Client: The target is methylated-DNA--protein-cysteine methyltransferase from Clupeocephala, possibly just one domain of it: MKRRSPSWCTQRTISLKSPLGQIQISGCKIGVHTIQLLMDVAPAERSDNASLSSVFIVNDGQEEMSPELRHCVEWLRAYFSKPWTVGRLPLPAFHHPALHGDAFTSRVLQTLLREVKVGETVSYKVLAEKAGNPKAVRAVGGAMRRNPLPLLIPCHRVIHGSGQTGAYMGGRGDHLKQWLLNHEKAKGED

The starting design is a 65-residue minibinder: PKITKEELLNLFKKFEEAYIEARIAIDEANGDDGDDDDSEASRLLDQMMDAFKDWKYALWWYRYQ

In silico complex, binder last:
Amino acid sequence: MKRRSPSWCTQRTISLKSPLGQIQISGCKIGVHTIQLLMDVAPAERSDNASLSSVFIVNDGQEEMSPELRHCVEWLRAYFSKPWTVGRLPLPAFHHPALHGDAFTSRVLQTLLREVKVGETVSYKVLAEKAGNPKAVRAVGGAMRRNPLPLLIPCHRVIHGSGQTGAYMGGRGDHLKQWLLNHEKAKGED
Amino acid sequence: PKITKEELLNLFKKFEEAYIEARIAIDEANGDDGDDDDSEASRLLDQMMDAFKDWKYALWWYRYQ
Repeated sequence: MKRRSPSWCTQRTISLKSPLGQIQISGCKIGVHTIQLLMDVAPAERSDNASLSSVFIVNDGQEEMSPELRHCVEWLRAYFSKPWTVGRLPLPAFHHPALHGDAFTSRVLQTLLREVKVGETVSYKVLAEKAGNPKAVRAVGGAMRRNPLPLLIPCHRVIHGSGQTGAYMGGRGDHLKQWLLNHEKAKGED
Repeated sequence: PKITKEELLNLFKKFEEAYIEARIAIDEANGDDGDDDDSEASRLLDQMMDAFKDWKYALWWYRYQ
């Protein structure tokens, strides 16, 4: 039995402290809406073992977290502490129009999510081809810039065919992109 | 009369397809060697697409109200 989409898509926002600085996540009872990396501090050094798993909720806790936001927090904690494990974890449900339908941007984001795992990369050109329009390489760049769910949808894994990392978050987050790619090289014990 | 959610999604898709074709045509007309430099026309078209995406997302969320 299909349920109708409710008129009560009420967004809640949770602030987190993380190795990348402050992260804001938002969502409703249907799913996660957005993740926003505030880029307010330099990323933590990888060799700082005392802080490797530190993801903290900054809010005072007056608002109840939906199950999907709680799932997102748990996924993020795993990603920052043990990135090699997250490929086996379920993703929270997503609720954002960029991920609905089969328009080019939606195809790009869904293809990226499905096909490029932790520790892997893909070129802009190959992703355009996989999304159904090999000429639309620059439009893939636009889709990466407007990704509503960074980290969960791994736009940081899209690089130039030369191996050069490329821009992240419209150019403001290039150091974060390099940090994330290096972070995903980590291996270890569960 | 209200359009359906499916009709609205189809209109958004048509606009994005037109944007992609225009972007490809501008890049080809400039004769670029694959460099990532944007012409003024390309920048303005991308600004238009960014504004359209903001309008699209706002209208989509409005329908959930």

Where do they meet?

Consultant: The site on this DNA repair protein runs from a loop patch around Cys9, His95, His96 and Pro97, past Phe104 and Thr105, to a basic region with Lys135, Arg138, Arg145 and Arg146. The binder's first helix lies along target Phe104, Thr105 and Lys135, and its acidic loop faces Arg138. Its second helix reaches from the target's other two arginines to the Pro97 patch. All structures and binding effects here are predictions, and none has been measured.

Client: Each variant is compared with the best design so far, the parent sequence. What does p.Trp60Leu do in the binder's second helix?

Consultant: Predicted affinity falls sharply. Trp60 rests against target Pro97, and with leucine the binder cannot be placed reliably. Proline rings pair well with aromatic faces, so the loss of the broad indole is a plausible cause.

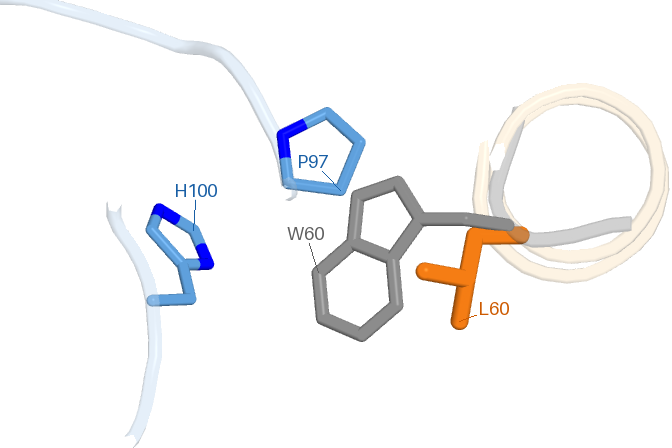
The p.Trp60Leu variant laid onto the earlier pose, with the old side chain gray, the new one orange and target Pro97 and His100 blue. Only one of the repeated predictions is pictured each time, with dashes for its possible hydrogen bonds; the discussion ignores those that don't recur across predictions.

Client: And p.Ile20Lys, in the first helix?

Consultant: The predicted effect is strongly negative. Ile20 makes a hydrophobic contact with target Phe104, whereas the lysine variant has no dependable binding mode. A charge is probably costly to shelter beside that ring.

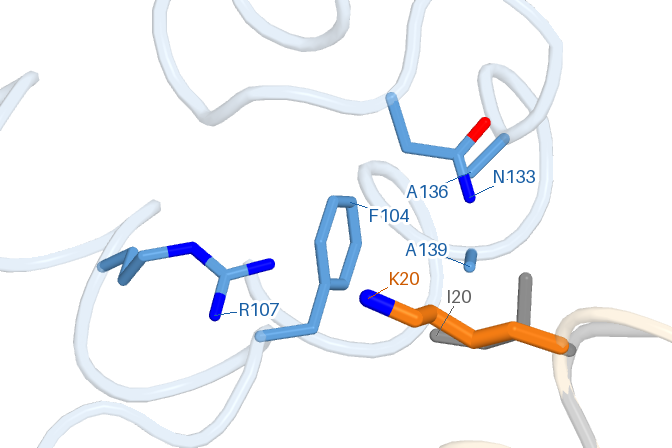
The p.Ile20Lys variant laid onto the earlier pose, near target Phe104, Arg107 and Ala139.

Client: What about p.Ile20Val at the same position?

Consultant: Predicted affinity rises, and the edit enters the parent sequence. Valine keeps the contact with target Phe104 and also meets Ala139. Taken with the lysine result, this suggests that the spot favors a nonpolar side chain, and that one carbon fewer lets the helix settle more comfortably.

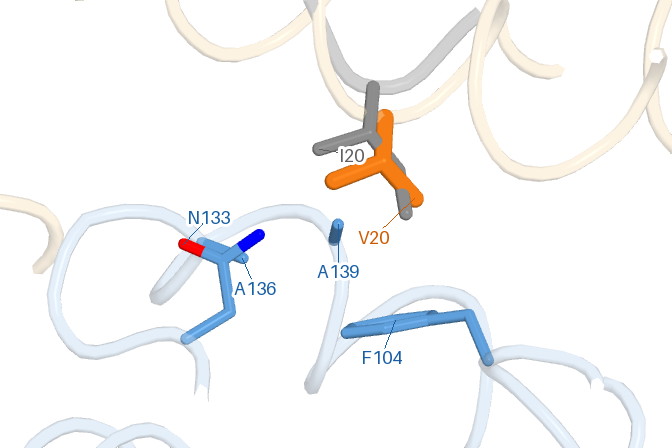
The p.Ile20Val edit with target Phe104, Asn133, Ala136 and Ala139.

Client: How does p.Lys5Phe fare, early in the first helix?

Consultant: It brings a large fall in predicted affinity. Lys5 has no persistent contact with the target, yet the phenylalanine variant yields no trustworthy complex. The contacts do not explain this result.

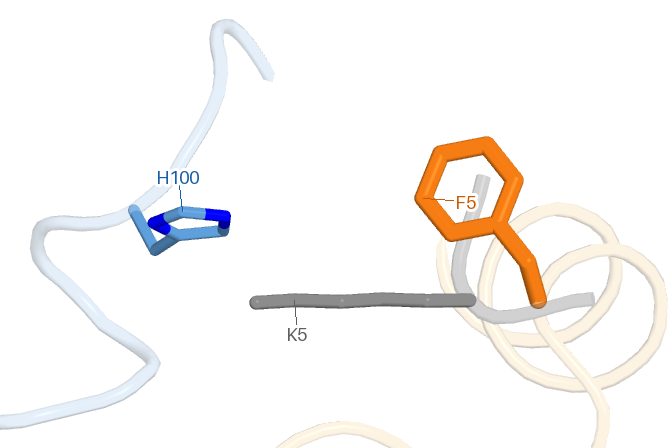
The p.Lys5Phe variant laid onto the earlier pose, with target His100.

Client: In the second helix, what comes of p.Tyr57Asp?

Consultant: Predicted affinity falls steeply. Tyr57 lies across target His96, Pro97 and Ala98. Aspartate keeps only Pro97 of these and forms a salt bridge with target Arg146. Other salt bridges appear too, but binder Lys13 loses its pairing with target Asp102, and binder Glu16 its hydrogen bond to the backbone of target Thr105. The new charge pairs apparently cannot make up for the lost ring and the disturbed first helix.

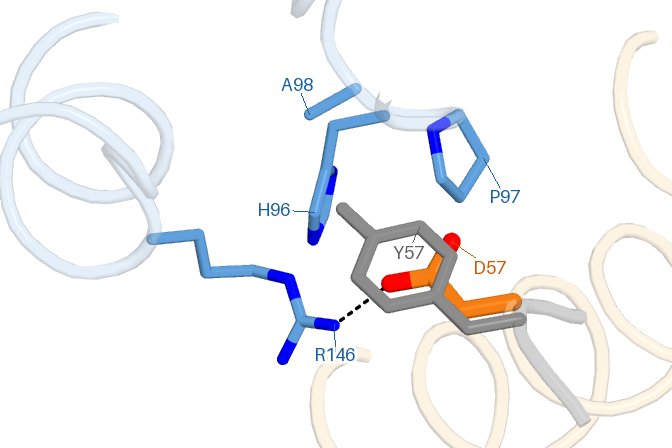
The p.Tyr57Asp edit with target His96, Pro97, Ala98 and Arg146.

Client: And its neighbor, with p.Lys56Leu?

Consultant: The predicted effect is large and negative. Lys56 only grazes target Pro97, but with leucine the binder's placement becomes uncertain. So faint a contact does not account for so large a loss.

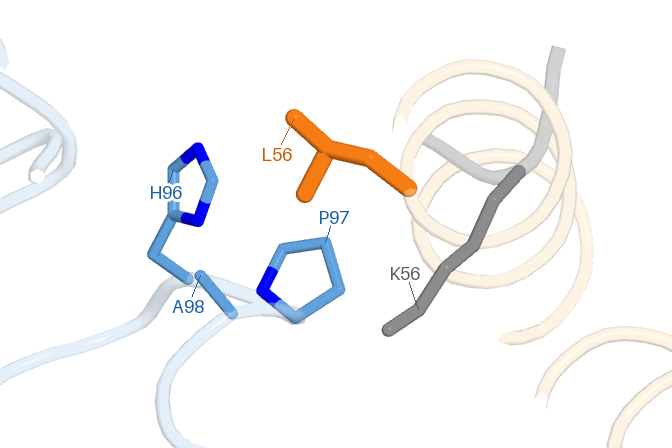
The p.Lys56Leu variant laid onto the earlier pose, beside target His96, Pro97 and Ala98.

Client: Back at binder position 57, what does p.Tyr57Leu give?

Consultant: A marked fall in predicted affinity. Where tyrosine covers the target's His96 to Ala98 stretch, leucine leaves no convincing bound arrangement. Since both a charged and a hydrophobic replacement fare badly, the size and flat shape of tyrosine, or its hydroxyl, probably matter.

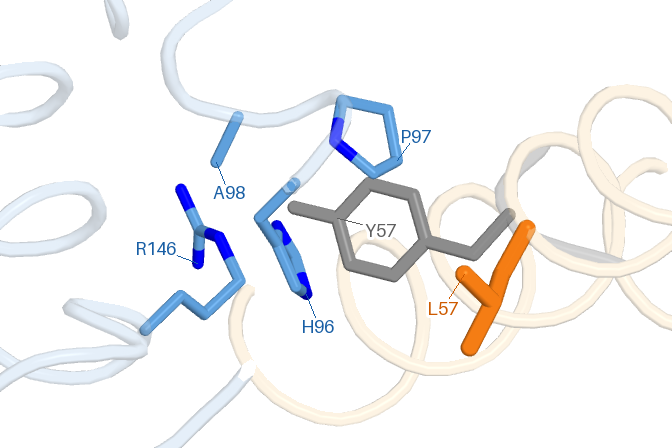
The p.Tyr57Leu edit with target His96, Pro97, Ala98 and Arg146.

Client: What happens with p.Glu28Arg in the first helix?

Consultant: Predicted affinity falls a long way. Glu28 forms a salt bridge with target Lys135, and the arginine variant cannot be positioned with confidence. Reversing the charge likely turns attraction into repulsion at this basic surface.

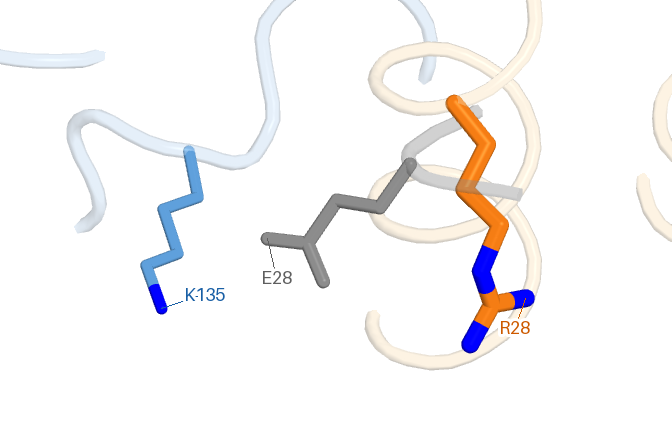
The p.Glu28Arg variant laid onto the earlier pose, next to target Lys135.

Client: How about p.Asp38Trp in the binder's loop?

Consultant: Its predicted effect is heavily negative. Asp38 pairs with target Arg138, while the tryptophan variant has no well-defined complex. Tryptophan can stack against arginine, but here the small, negatively charged partner seems to be what counts.

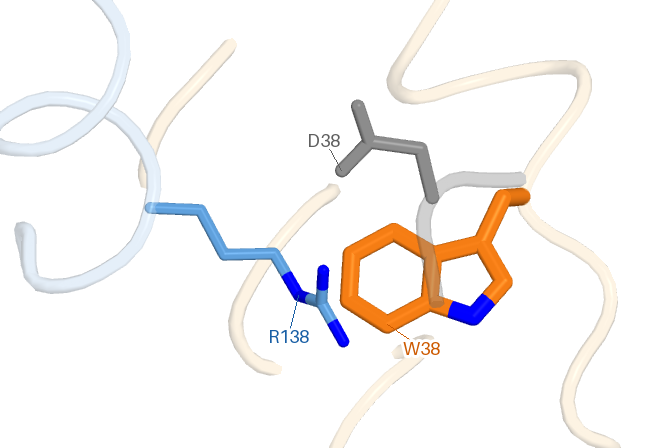
The p.Asp38Trp variant laid onto the earlier pose, next to target Arg138.

Client: What does p.Trp61Tyr do, late in the second helix?

Consultant: The predicted effect is positive, so Tyr61 joins Val20 in the parent sequence. Tyrosine keeps tryptophan's contacts with target Cys9, His33, His95 and Pro97, gives up His96, and adds a hydrogen bond to the His95 backbone. Elsewhere, binder Glu16 trades some packing for a hydrogen bond to the backbone of target Phe104, binder Asp46 pairs with target Arg146, and binder Tyr57 leaves target Ala98. The gain may come from a ring that both packs and bonds, helped by these wider adjustments.

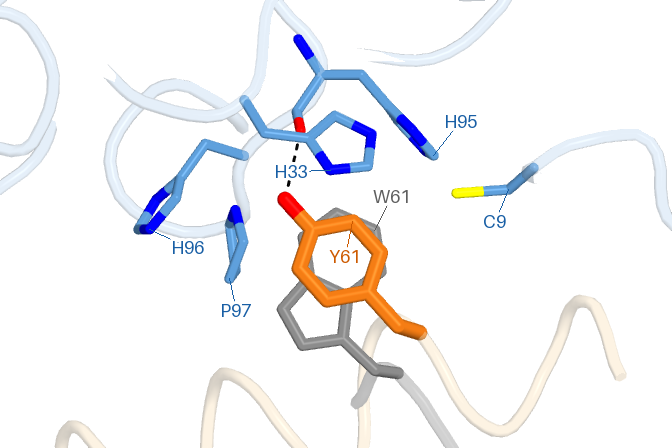
The p.Trp61Tyr edit with target Cys9, His33, His95, His96 and Pro97.

Client: And the charge reversal p.Arg23Asp, in the first helix?

Consultant: Predicted affinity falls substantially. Binder Arg23 lies against target Arg138 despite their like charges. Aspartate might seem a natural partner, yet it gives no reliable binding mode. Arginines can stack their flat ends together, so reach and packing may outweigh charge here.

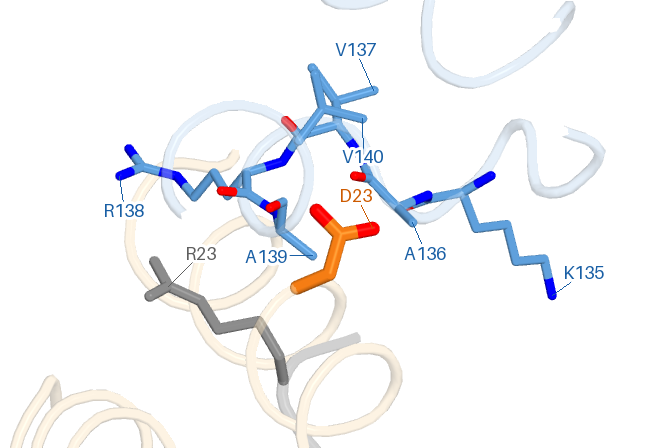
The p.Arg23Asp variant laid onto the earlier pose, with target Lys135 through Val140, including Arg138.

Client: What is the outcome of p.Glu16Tyr in the same helix?

Consultant: A strongly negative predicted effect. Glu16 touches target Ala103 and hydrogen bonds to the backbone of Phe104 and Thr105, as well as to the Thr105 side chain. With tyrosine, the complex is uncertain. A carboxylate suits the exposed backbone amides at the start of a target helix, and a bulky phenol probably cannot reproduce that network.

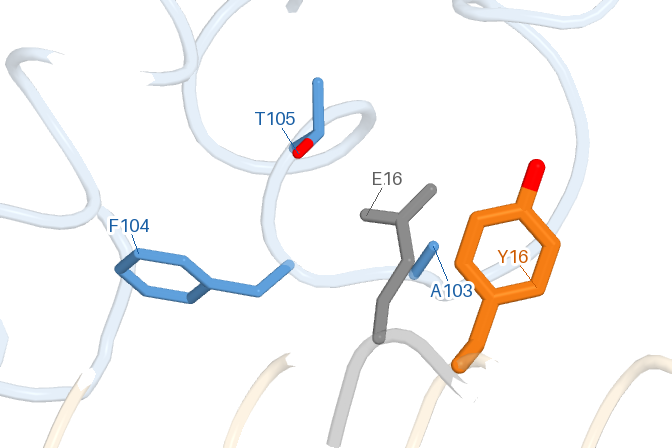
The p.Glu16Tyr edit with target Ala103, Phe104 and Thr105.

Client: How does the loop edit p.Asp35Pro turn out?

Consultant: Predicted affinity falls sharply. Asp35 just brushes target Arg138, while proline reaches target Tyr124 and His160, and the backbone of binder Gly34 bonds to Arg138. Across the interface, however, binder Trp60 loses its hold on target His95, and binder Lys56 leaves target Pro97. A stiffer, less acidic loop may shift the binder at the expense of the second helix.

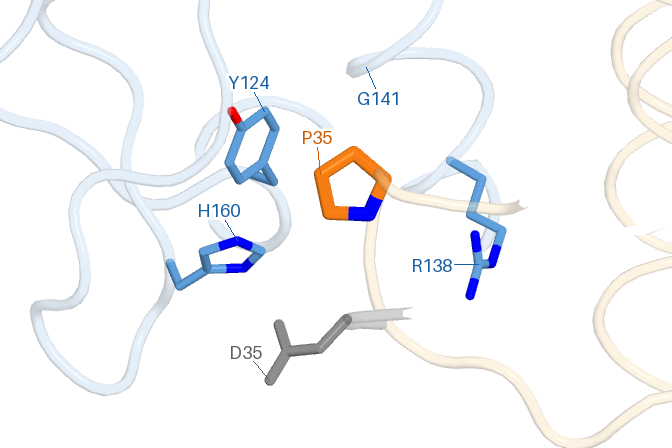
The p.Asp35Pro edit, with the old binder laid onto the new pose, near target Tyr124, Arg138 and His160.

Client: What about p.Ala58Pro in the second helix?

Consultant: The predicted effect is negative. Neither residue keeps steady contact with the target. Some contacts appear elsewhere, including binder Gln65 with target Trp8, but binder Glu16 loses its bonds to the backbone of target Phe104 and Thr105. Proline lacks the amide hydrogen a helix needs, so the harm is probably indirect, through the binder's shape.

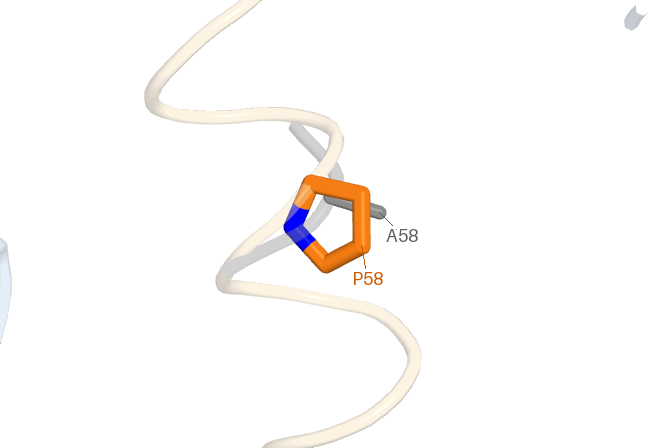
The p.Ala58Pro edit, with no target residue close enough to be drawn.

Client: And p.Leu9Phe in the first helix?

Consultant: Predicted affinity falls. Both side chains sit against target His100. Despite added packing elsewhere, binder Glu16 loses its bond to the backbone of target Phe104, and target His95 loses a hydrogen bond with binder Trp60 and packing with binder Tyr61. The larger ring may nudge these groups out of alignment.

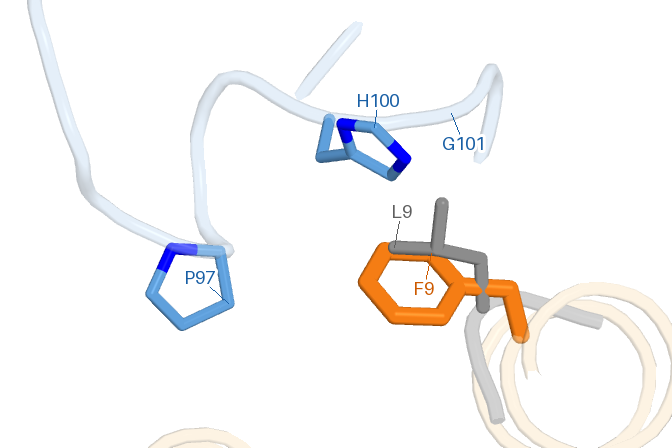
The p.Leu9Phe edit with target Pro97, His100 and Gly101.

Client: Returning to binder position 23, what does p.Arg23Gln do?

Consultant: The predicted effect is very negative. Glutamine removes the like charge beside target Arg138, but the binder no longer has a credible placement. With both acidic and neutral replacements faring poorly, arginine's long, flat-tipped side chain appears to be worth any repulsion.

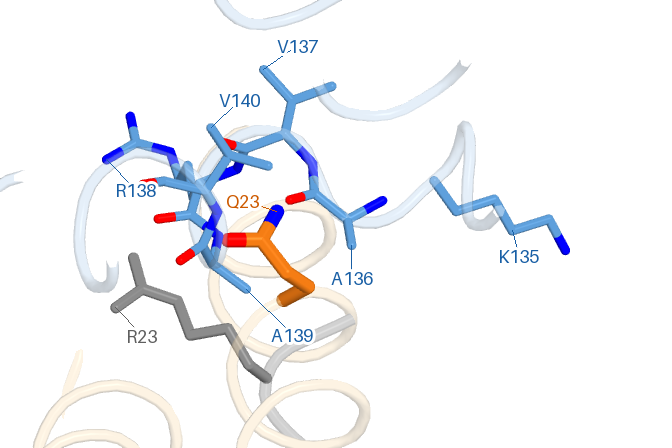
The p.Arg23Gln variant laid onto the earlier pose, with target Lys135 through Val140, including Arg138.

Client: How does p.Ile24Arg fare, one residue along?

Consultant: Predicted affinity falls steeply. Ile24 nestles against target Lys135 and Ala136, and arginine retains only Lys135. Binder Arg23 also comes off target Arg138, and binder Asp46 loses its salt bridge with target Arg146. Swapping compact nonpolar packing for extra positive charge probably sits badly in this basic region.

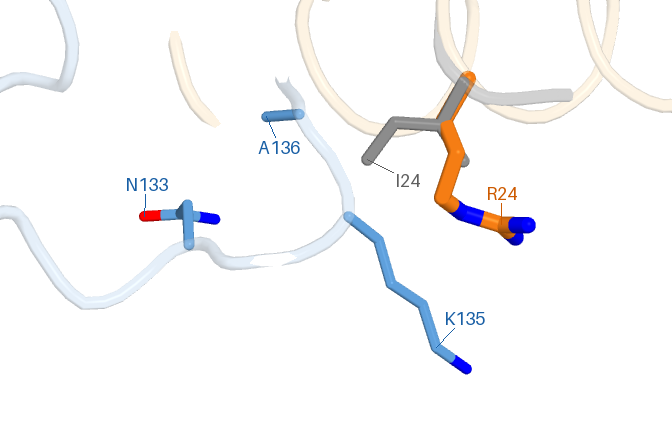
The p.Ile24Arg edit with target Asn133, Lys135 and Ala136.

Client: Which design is best overall?

Consultant: The one carrying p.Ile20Val and p.Trp61Tyr, with a confidently modelled interface and predicted affinity far above that of the start: PKITKEELLNLFKKFEEAYVEARIAIDEANGDDGDDDDSEASRLLDQMMDAFKDWKYALWYYRYQ

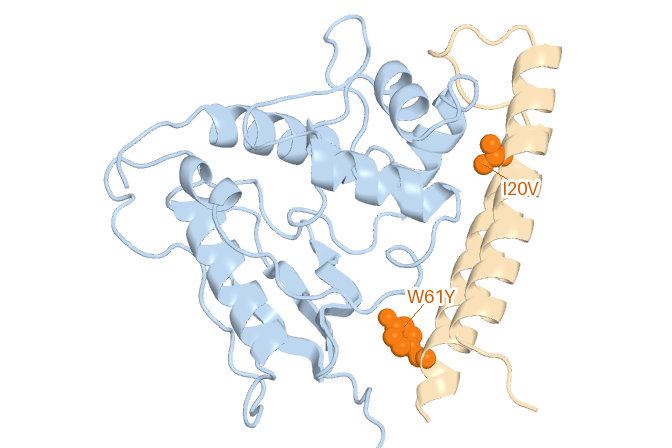
The whole final complex, with the target pale blue, the binder pale orange and the side chains from p.Ile20Val and p.Trp61Tyr as orange spheres.

Client: So what does this target want from a binder?

Consultant: Around target His95 to Pro97, the predictions favor aromatic side chains on the binder: Tyr57, Trp60 and a tyrosine at 61 that can bond to the target backbone. Binder Tyr64 also meets this patch, though no variant tests it. Near target Phe104 and Thr105, they favor binder Glu16 for hydrogen bonding and a small nonpolar residue at 20, valine over isoleucine. Against target His100, leucine at binder position 9 is preferred to phenylalanine.

For the basic region, they favor keeping the binder's acids, with Glu28 facing target Lys135 and Asp38 facing target Arg138. Binder Asp46 and Asp50 add modelled salt bridges to target Arg146, also untested. Packing seems to count there too, so binder Ile24 and even the like-charged Arg23 are best retained.

The predictions disfavor new positive charge at binder positions 20, 24 and 28, leucine in place of the rings at 57 and 60, bulky rings in place of the acids at 16 and 38, and proline at 35 or 58. They also caution against treating binder Lys5 and Lys56 as free to change, and against new contacts that come at the cost of the hydrogen bonds to target His95, Phe104 and Thr105.